# Reading the interface between a minibinder and dihydroneopterin aldolase

The target is 7,8-dihydroneopterin aldolase from Moraxellaceae: MDKVLIEGLRVNAVIGVFDWERQIEQPILIDIVMLVDTRAAAVSDDLNDAVNYALASEQITELTQSLQPQLLETLADRLAEMLLNNYPTVESVQVRVKKPLAVKSAQAVGIEIIRERHALLARSGK

The starting design is a helical minibinder of 74 residues: NEETEEELKYLQEQADLIFAKMKEKGDLNGRAKRKIKVQLKVFAKEAEKISEDERDQMFAVIKYMFEQRLEALQ

This is the structural model for those sequences.
Amino acid sequence: MDKVLIEGLRVNAVIGVFDWERQIEQPILIDIVMLVDTRAAAVSDDLNDAVNYALASEQITELTQSLQPQLLETLADRLAEMLLNNYPTVESVQVRVKKPLAVKSAQAVGIEIIRERHALLARSGK
Amino acid sequence: NEETEEELKYLQEQADLIFAKMKEKGDLNGRAKRKIKVQLKVFAKEAEKISEDERDQMFAVIKYMFEQRLEALQ
């Protein structure tokens, strides 16, 4: 299945459990992979048949900044849920979220999750 | 300790530079200045309570964000 990519999306947002973390934004690096069939868009050349990755990037930025979560796990889960809900043709989404400043000796630390559409339906108790 | 005091002094100098650049551009946003002053008080208080490794993380984040703000004001 084809992939639509958002790589290296940088968002400054409040995240973390420490009192100082609640007081200031920090950089978060976000990578997205969306599994989707791109053949209809390729035939029609119509944006309505494609995943609008520019709009998706704006939606990711807005949610990350408004959510102000404590955990990266919470952020990644909510981003995956939002993308599956907003882009119905996407079958699966991989979300990687990283803190580049959290560990001095590391380039970044973070998590990567995968969420599938059928699993989203099971969580909602369809 | 001396390292923490030096870091806090640096952050105050960066904040003062931010304030000067805001004034230079005609931006007299008193609320933004007050927010930064409150933040610096919180950071100084936190520095006394947390481990050396967490202090390093805190100062790295604050320096980065203040430097980003200065760059945006150019």
């Amino acid at each position: 299945m084809d992939k639509v990519l958002i790589e290296g999306l940088r968002v400054n947002a409040v995240i973390g459990v420490f009192d100082w973390e609640r007081q200031i934004e920090q950089p978060i690096l976000i990578d997205i992979v969306m599994l989707v069939d791109t053949r209809a868009a390729a035939v029609s050349d119509d944006l309505n048949d494609a995943v609008n990755y520019a709009l998706a990037s704006e939606q990711i930025t807005e949610l990350t900044q408004s959510l102000q979560p404590q955990l990266l796990e919470t952020l990644a889960d909510r981003l995956a849920e939002m993308l599956l809900n907003n882009y119905p043709t996407v079958e699966s989404v991989q979300v990687r979220v990283k803190k580049p400043l959290a560990v001095k000796s590391a380039q970044a630390v973070g998590i990567e999750i995968i969420r599938e559409r059928h699993a989203l339906l099971a969580r909602s108790g369809k | 300790n001396e390292e923490t005091e030096e870091e806090l002094k640096y952050l105050q100098e960066q904040a003062d530079l931010i304030f000067a650049k805001m004034k230079e551009k005609g931006d007299l946003n008193g609320r933004a200045k007050r927010k930064i002053k409150v933040q610096l008080k919180v950071f100084a208080k936190e520095a006394e309570k947390i481990s050396e490794d967490e202090r390093d993380q805190m100062f790295a984040v604050i320096k980065y964000m203040f430097e980003q703000r200065l760059e945006a004001l150019q």

The site centres on the target stretch from F18 to P27, which runs through loop, helix and strand. Target residues R10 and N12 lie alongside it, as do K99, L101, A102 and K104. The binder approaches with helix 2, which faces target D19, W20, Q23 and I24, and helix 3, which reaches from target F18 across to R10.

All structures and outcomes here are computed, and none has been measured in an experiment. Each variant carries one mutation in the binder and is compared with the incumbent, the best design up to that point.

## The faces of helices 2 and 3

What does K49R, in helix 2, do to the starting design?

Result: Predicted binding is unchanged. The lysine only grazes target D19, and the arginine only grazes target F18. Both are long, positive side chains at the fringe of the site, so the exchange probably has little to gain or lose.

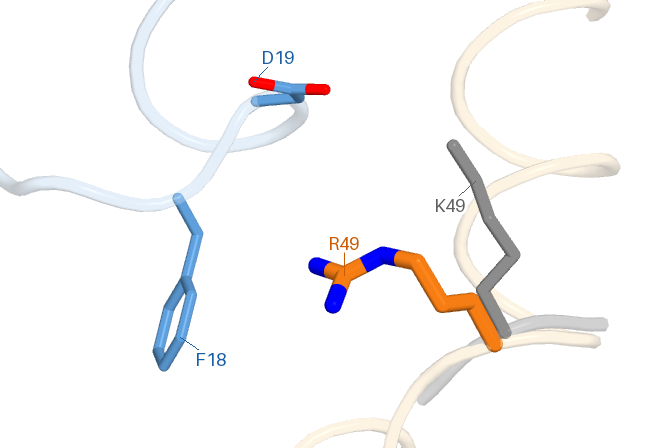
K49R is shown with target F18 and D19, with the old side chain in gray, the new one in orange and target residues in blue. Throughout, dashed lines are the polar contacts of just the one model drawn; the discussion ignores those that don't recur across predictions.

Does M58Y, which puts an aromatic ring on helix 3, make a difference?

Result: The variant ranks level with the incumbent. Tyrosine lies against target W20, as methionine does, but the surroundings shift. Binder I50 reaches target W20, Q57 hydrogen-bonds to target E21, and V61 meets target I24. Meanwhile binder Q39 and V42 lose their hold on target Q23, and F43 leaves target W20. These gains and losses may simply cancel.

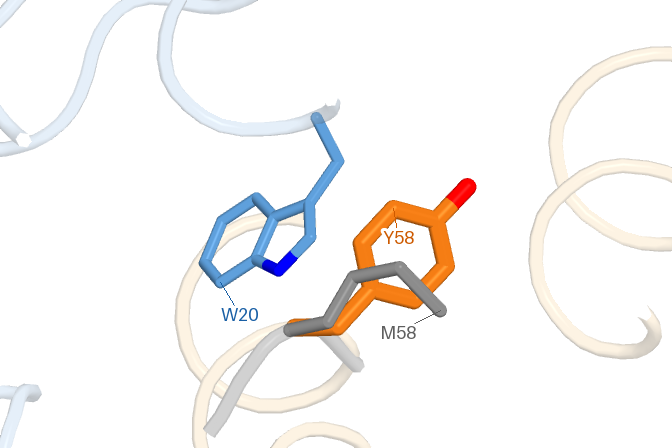
M58Y is shown beside target W20.

How does the design respond to Y64K, farther along helix 3?

Result: Predicted affinity is lower. The tyrosine hydrogen-bonds to target R10 and rests on target P27 and L101, whereas lysine keeps only the L101 contact. Elsewhere, binder E46 gains hydrogen bonds to the backbone of target D19 and W20, and I62 moves from target I24 to W20. Binder E54 loses its hydrogen bond to target W20, and V61 parts from target Q26. Plausibly, lysine covers the nonpolar patch poorly and brings an unwelcome positive charge near target R10.

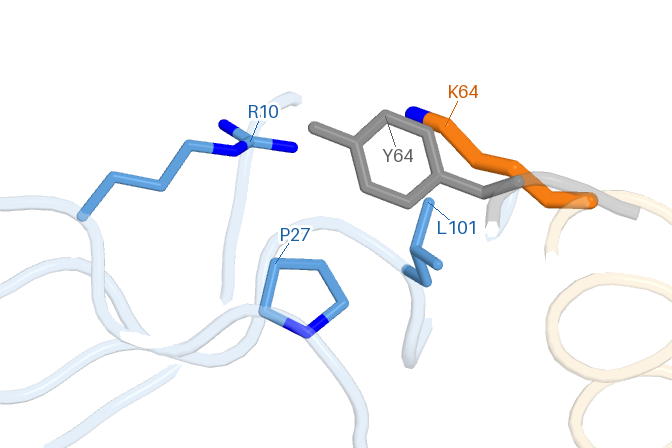
Y64K is shown with target R10, P27 and L101.

What about V42T, a small step toward polarity on helix 2?

Result: Predicted binding holds steady. Valine sits against target Q23, while threonine, similar in shape but carrying a hydroxyl, just brushes it. That contact seems to contribute little, and the starting design remains the incumbent.

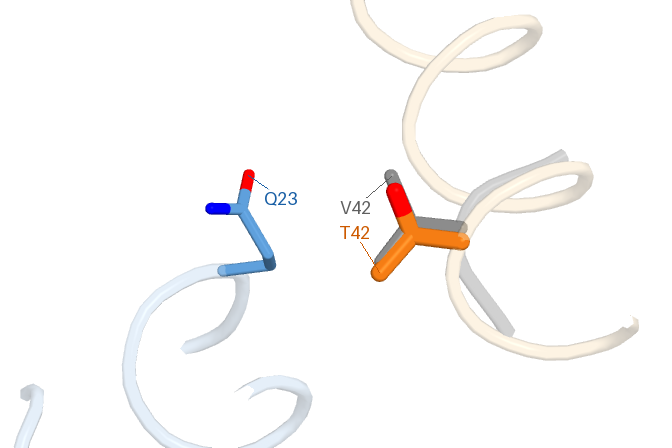
V42T is shown beside target Q23.

## A binder loop

What happens when D27V removes a charge from a loop of the binder?

Result: The variant ranks higher and becomes the incumbent, so V27 is carried forward. Neither aspartate nor valine makes lasting contact with the target. Binder E46 does gain hydrogen bonds to the backbone of target D19 and W20, but the same bonds appear in Y64K, which ranks lower. An indirect effect on the binder's shape is possible, though the contacts do not explain this outcome.

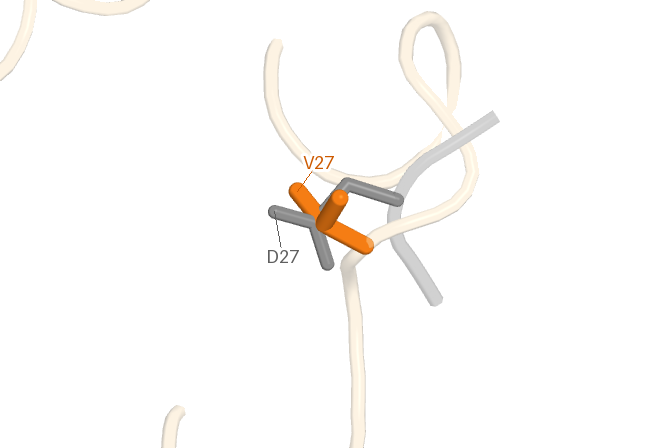
D27V is shown alone, with no target residue close enough to be drawn.

## Around target W20 and K104

Where does Q57Y, on helix 3, leave the design?

Result: The modelled interface improves, and Y57 joins V27 in the incumbent. Glutamine touches target W20 and A102. Tyrosine keeps those contacts, extends to target F18, E21, Q26 and L101, and hydrogen-bonds to target E21, Q26 and K99. Binder V61 also picks up target I24, although V42 slips off target Q23 and E46 loses its packing and backbone hydrogen bond with target D19.

This pocket mixes nonpolar walls with polar groups. Tyrosine likely suits it because the ring can cover the walls while the hydroxyl both donates and accepts hydrogen bonds.

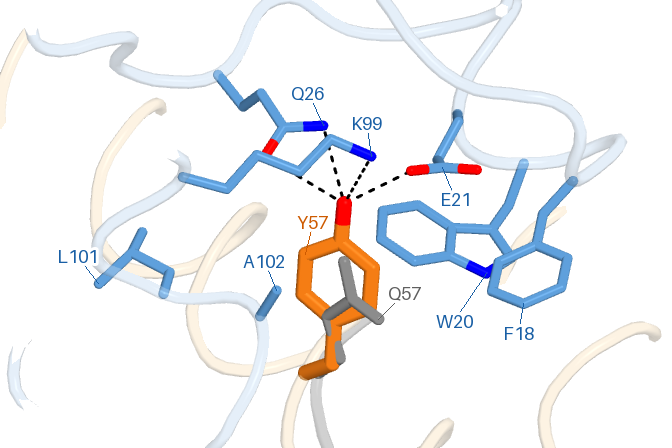
Q57Y is shown among target F18, W20, E21, Q26, K99, L101 and A102.

And V61Y, the same side chain one helical turn away?

Result: Predicted binding is greatly reduced. Valine nestles among target W20, I24, Q26 and L101. With tyrosine there, the binder can no longer be placed on the target with confidence, so its new contacts cannot be read. The likely cause is crowding, since a space that fits valine may have no room for a ring. The incumbent keeps V61.

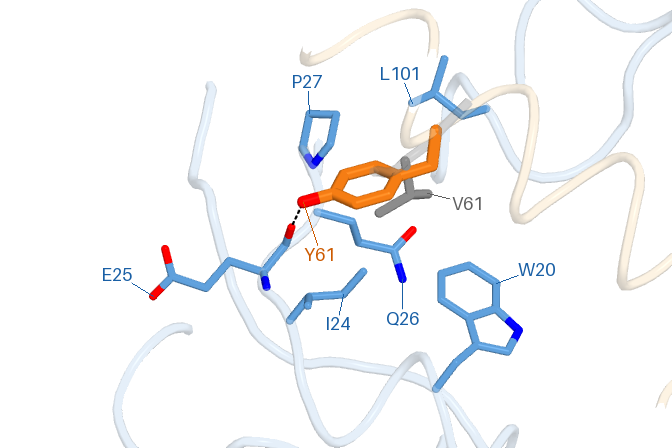
V61Y is shown with target W20, I24, E25, Q26, P27 and L101.

Does reversing a charge on helix 3 with D56R matter?

Result: The ranking is essentially unmoved. Aspartate lies against target K104, while arginine finds no regular partner on the target. Like charges might be expected to repel, but a long, flexible side chain at the edge of a site can presumably turn away into solvent.

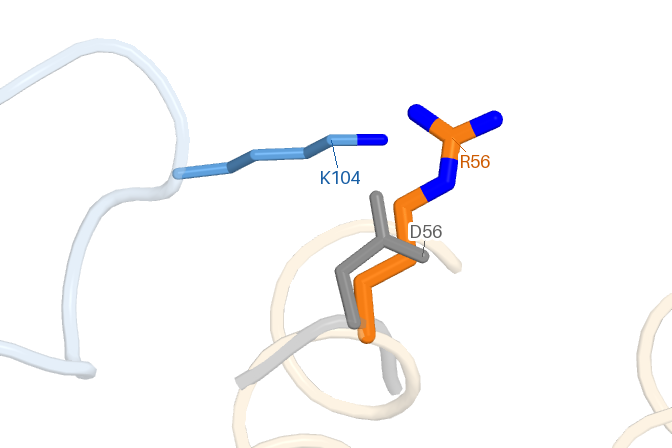
D56R is shown with target K104.

What comes of E46Y, back on helix 2?

Result: Predicted affinity is higher, and the incumbent now carries V27, Y46 and Y57. Glutamate touches target W20 but holds its negative charge close to that of target D19. Tyrosine lies against both residues and hydrogen-bonds to target Q23.

The neighbours adjust as well. Binder Q39 meets target I24, and V42 meets target W20 and Q23, while F43 leaves target W20 and I24, and V61 leaves I24. Relief of charge repulsion, added packing and the new hydrogen bond could all help, and this variant cannot separate them.

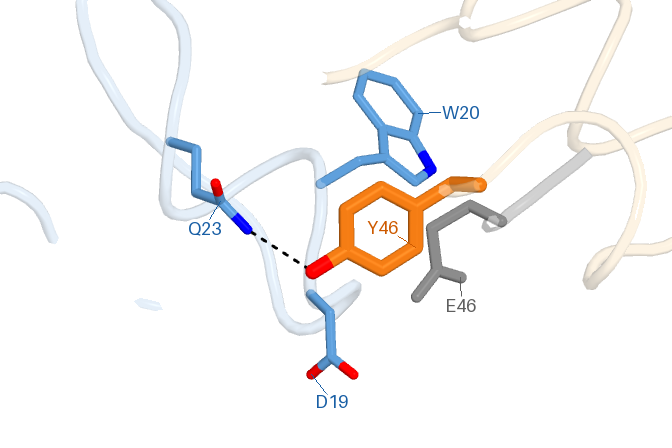
E46Y is shown with target D19, W20 and Q23.

How does D56I, with a nonpolar side chain, compare with this incumbent?

Result: Predicted binding stays where it is. In this incumbent, the aspartate forms a salt bridge with target K104, and isoleucine replaces it with simple packing against the lysine. Acidic, basic and nonpolar residues have all been tolerated at position 56, which suggests that the salt bridge adds little.

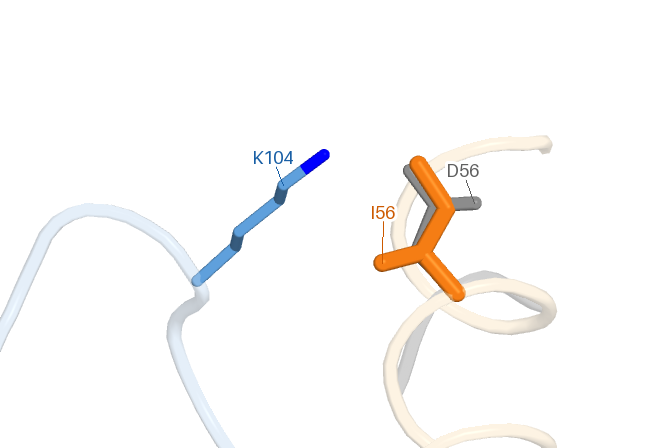
D56I is shown beside target K104.

## Helix 3 along the target's strands and loops

What does Y64M do at the position where lysine was tried?

Result: The variant ranks alongside the incumbent, which keeps Y64. Methionine gives up the hydrogen bond to target R10 but still covers target P27 and L101, and binder M65 gains contact with target E25 and Q26. Lysine and methionine both lose the hydrogen bond, yet only lysine lowers the ranking. Although the two were tried on different incumbents, the comparison suggests that uncharged packing matters more here than the bond.

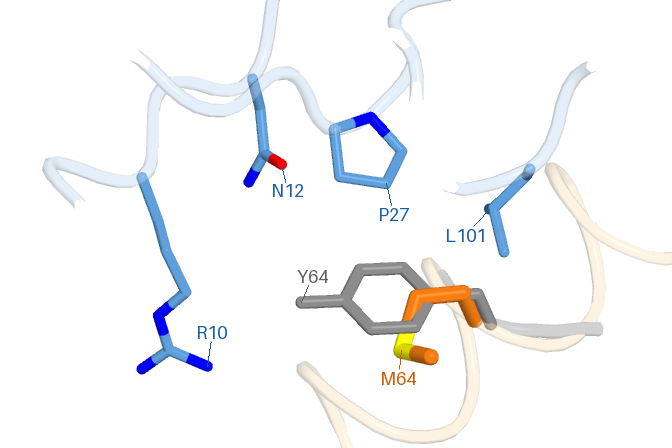
Y64M is shown with target R10, N12, P27 and L101.

What follows when Y57R exchanges a ring for a positive charge?

Result: The modelled interface deteriorates. Arginine still touches target F18, W20 and A102, and it forms a salt bridge with target E21. However, it loses the packing against target Q26 and L101 and the hydrogen bonds to Q26 and K99, and its charge sits near that of target K99. Binder Y46 gains some contact with target Q23. A salt bridge beside a like charge appears to be a poor trade for the tyrosine's fit, and Y57 stays.

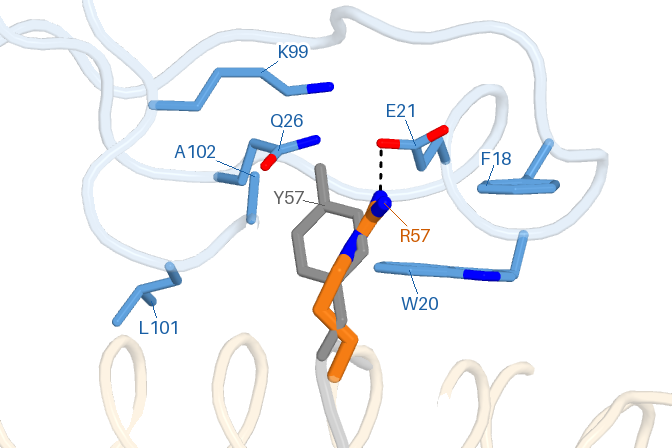
Y57R is shown among target F18, W20, E21, Q26, K99, L101 and A102.

Does M58L, one nonpolar side chain for another, shift the outcome?

Result: There is no real change in predicted affinity. Leucine leans on target W20 as methionine does, and binder D56 adds packing against target K104. Methionine, tyrosine and leucine all serve here, so the tryptophan seems to accept nonpolar surfaces of various shapes.

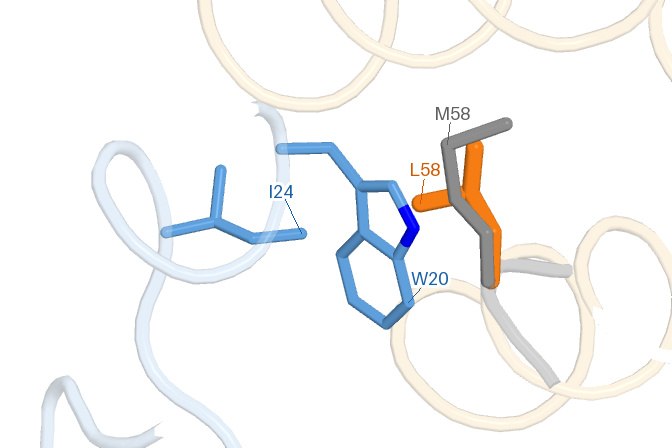
M58L is shown with target W20 and I24.

## The rim and centre of the site

What does Q39Y bring to helix 2?

Result: The modelled interface is neither better nor worse. Glutamine and tyrosine both rest against target I24, and the ring finds no further partner. At positions 46 and 57, tyrosine makes new contacts and hydrogen bonds, so extra size alone is apparently not enough.

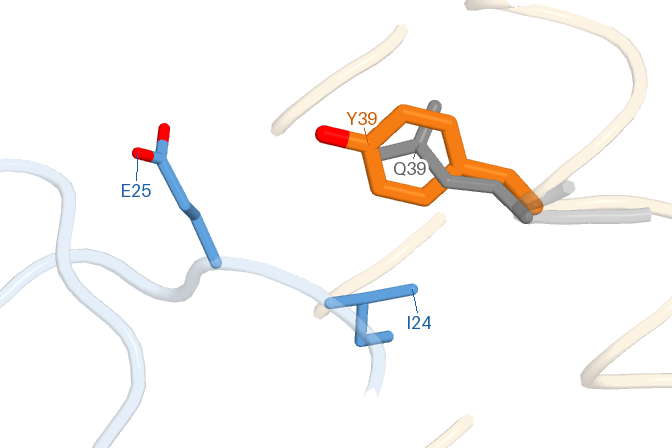
Q39Y is shown with target I24 and E25.

How does Q68N, which shortens an amide side chain on helix 3, fare?

Result: Predicted binding is much as before. Glutamine hydrogen-bonds to target N12, while asparagine, shorter by a methylene group, makes no persistent contact. A hydrogen bond at the rim competes with water, which may be why losing it costs so little.

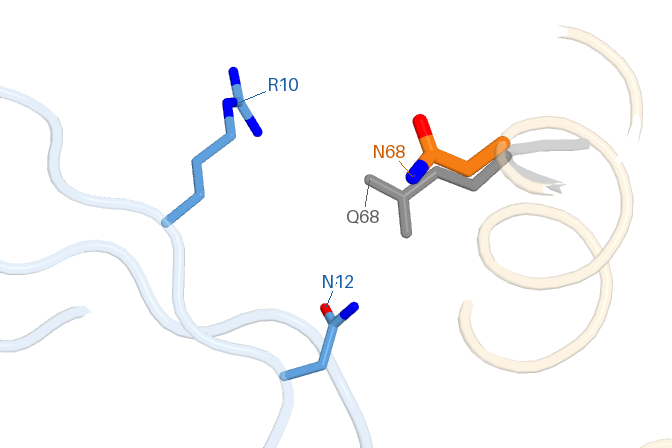
Q68N is shown with target R10 and N12.

What is the effect of M58E, which places an acid on helix 3?

Result: The variant ranks far lower. Glutamate still lies against target W20, as methionine does. Elsewhere, binder V42 leaves target I24, Y46 loses its hydrogen bond to target Q23, and Y64 loses its bond to target R10. In return, binder V61 and M65 touch target I24, and M65 also touches target E25.

Glutamate is the only charged residue tried at position 58, and the only one that hurts. It probably pays heavily for shedding water against the tryptophan, whose neighbours, target D19 and E21, are also acidic. Keeping a contact does not mean keeping its benefit.

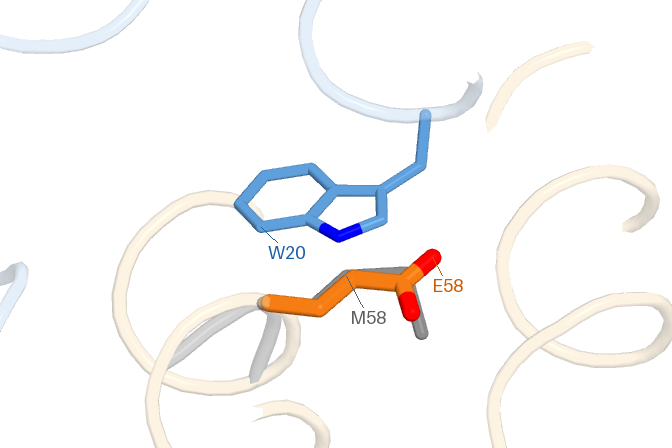
M58E is shown beside target W20.

## What the target asks of a binder

The best design overall carries D27V, E46Y and Q57Y: NEETEEELKYLQEQADLIFAKMKEKGVLNGRAKRKIKVQLKVFAKYAEKISEDERDYMFAVIKYMFEQRLEALQ

It ranks far higher than the starting design, and its interface is predicted with confidence.

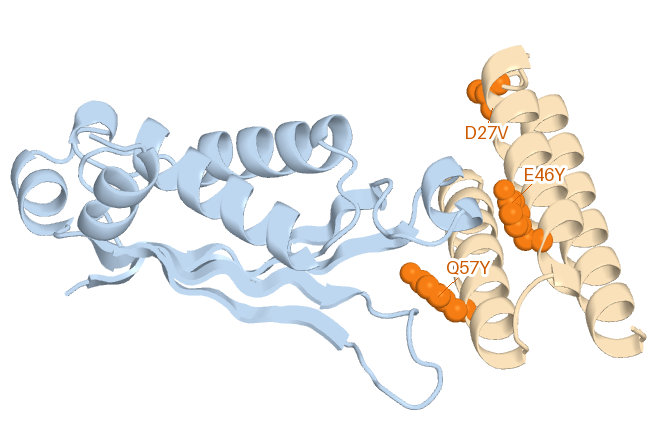
The whole final complex is shown with the target in pale blue, the binder in pale orange and the side chains that differ from the start as orange spheres.

The predictions favor a binder that surrounds target W20 with mostly uncharged side chains, and binder positions 46, 57, 58, 61 and 64 appear to carry the interface. At 57 they favor tyrosine, which fills the pocket between target F18 and L101 and hydrogen-bonds to target E21, Q26 and K99. At 46 they favor tyrosine over an acid next to target D19. Position 58 wants nonpolar surface against target W20, from methionine, leucine or tyrosine. Position 61 seems to need something compact, such as valine, and position 64 an uncharged side chain that covers target P27 and L101.

Binder positions 39, 42, 49, 56 and 68 tolerate the mutations tried, and the polar contacts with target K104 and N12 look dispensable. Away from the interface, valine is favored over aspartate at binder position 27, for reasons that remain unclear. What the predictions advise against is a bulky ring at 61, a negative charge at 58, and a positive charge at 57 or 64, near target K99 and R10 respectively.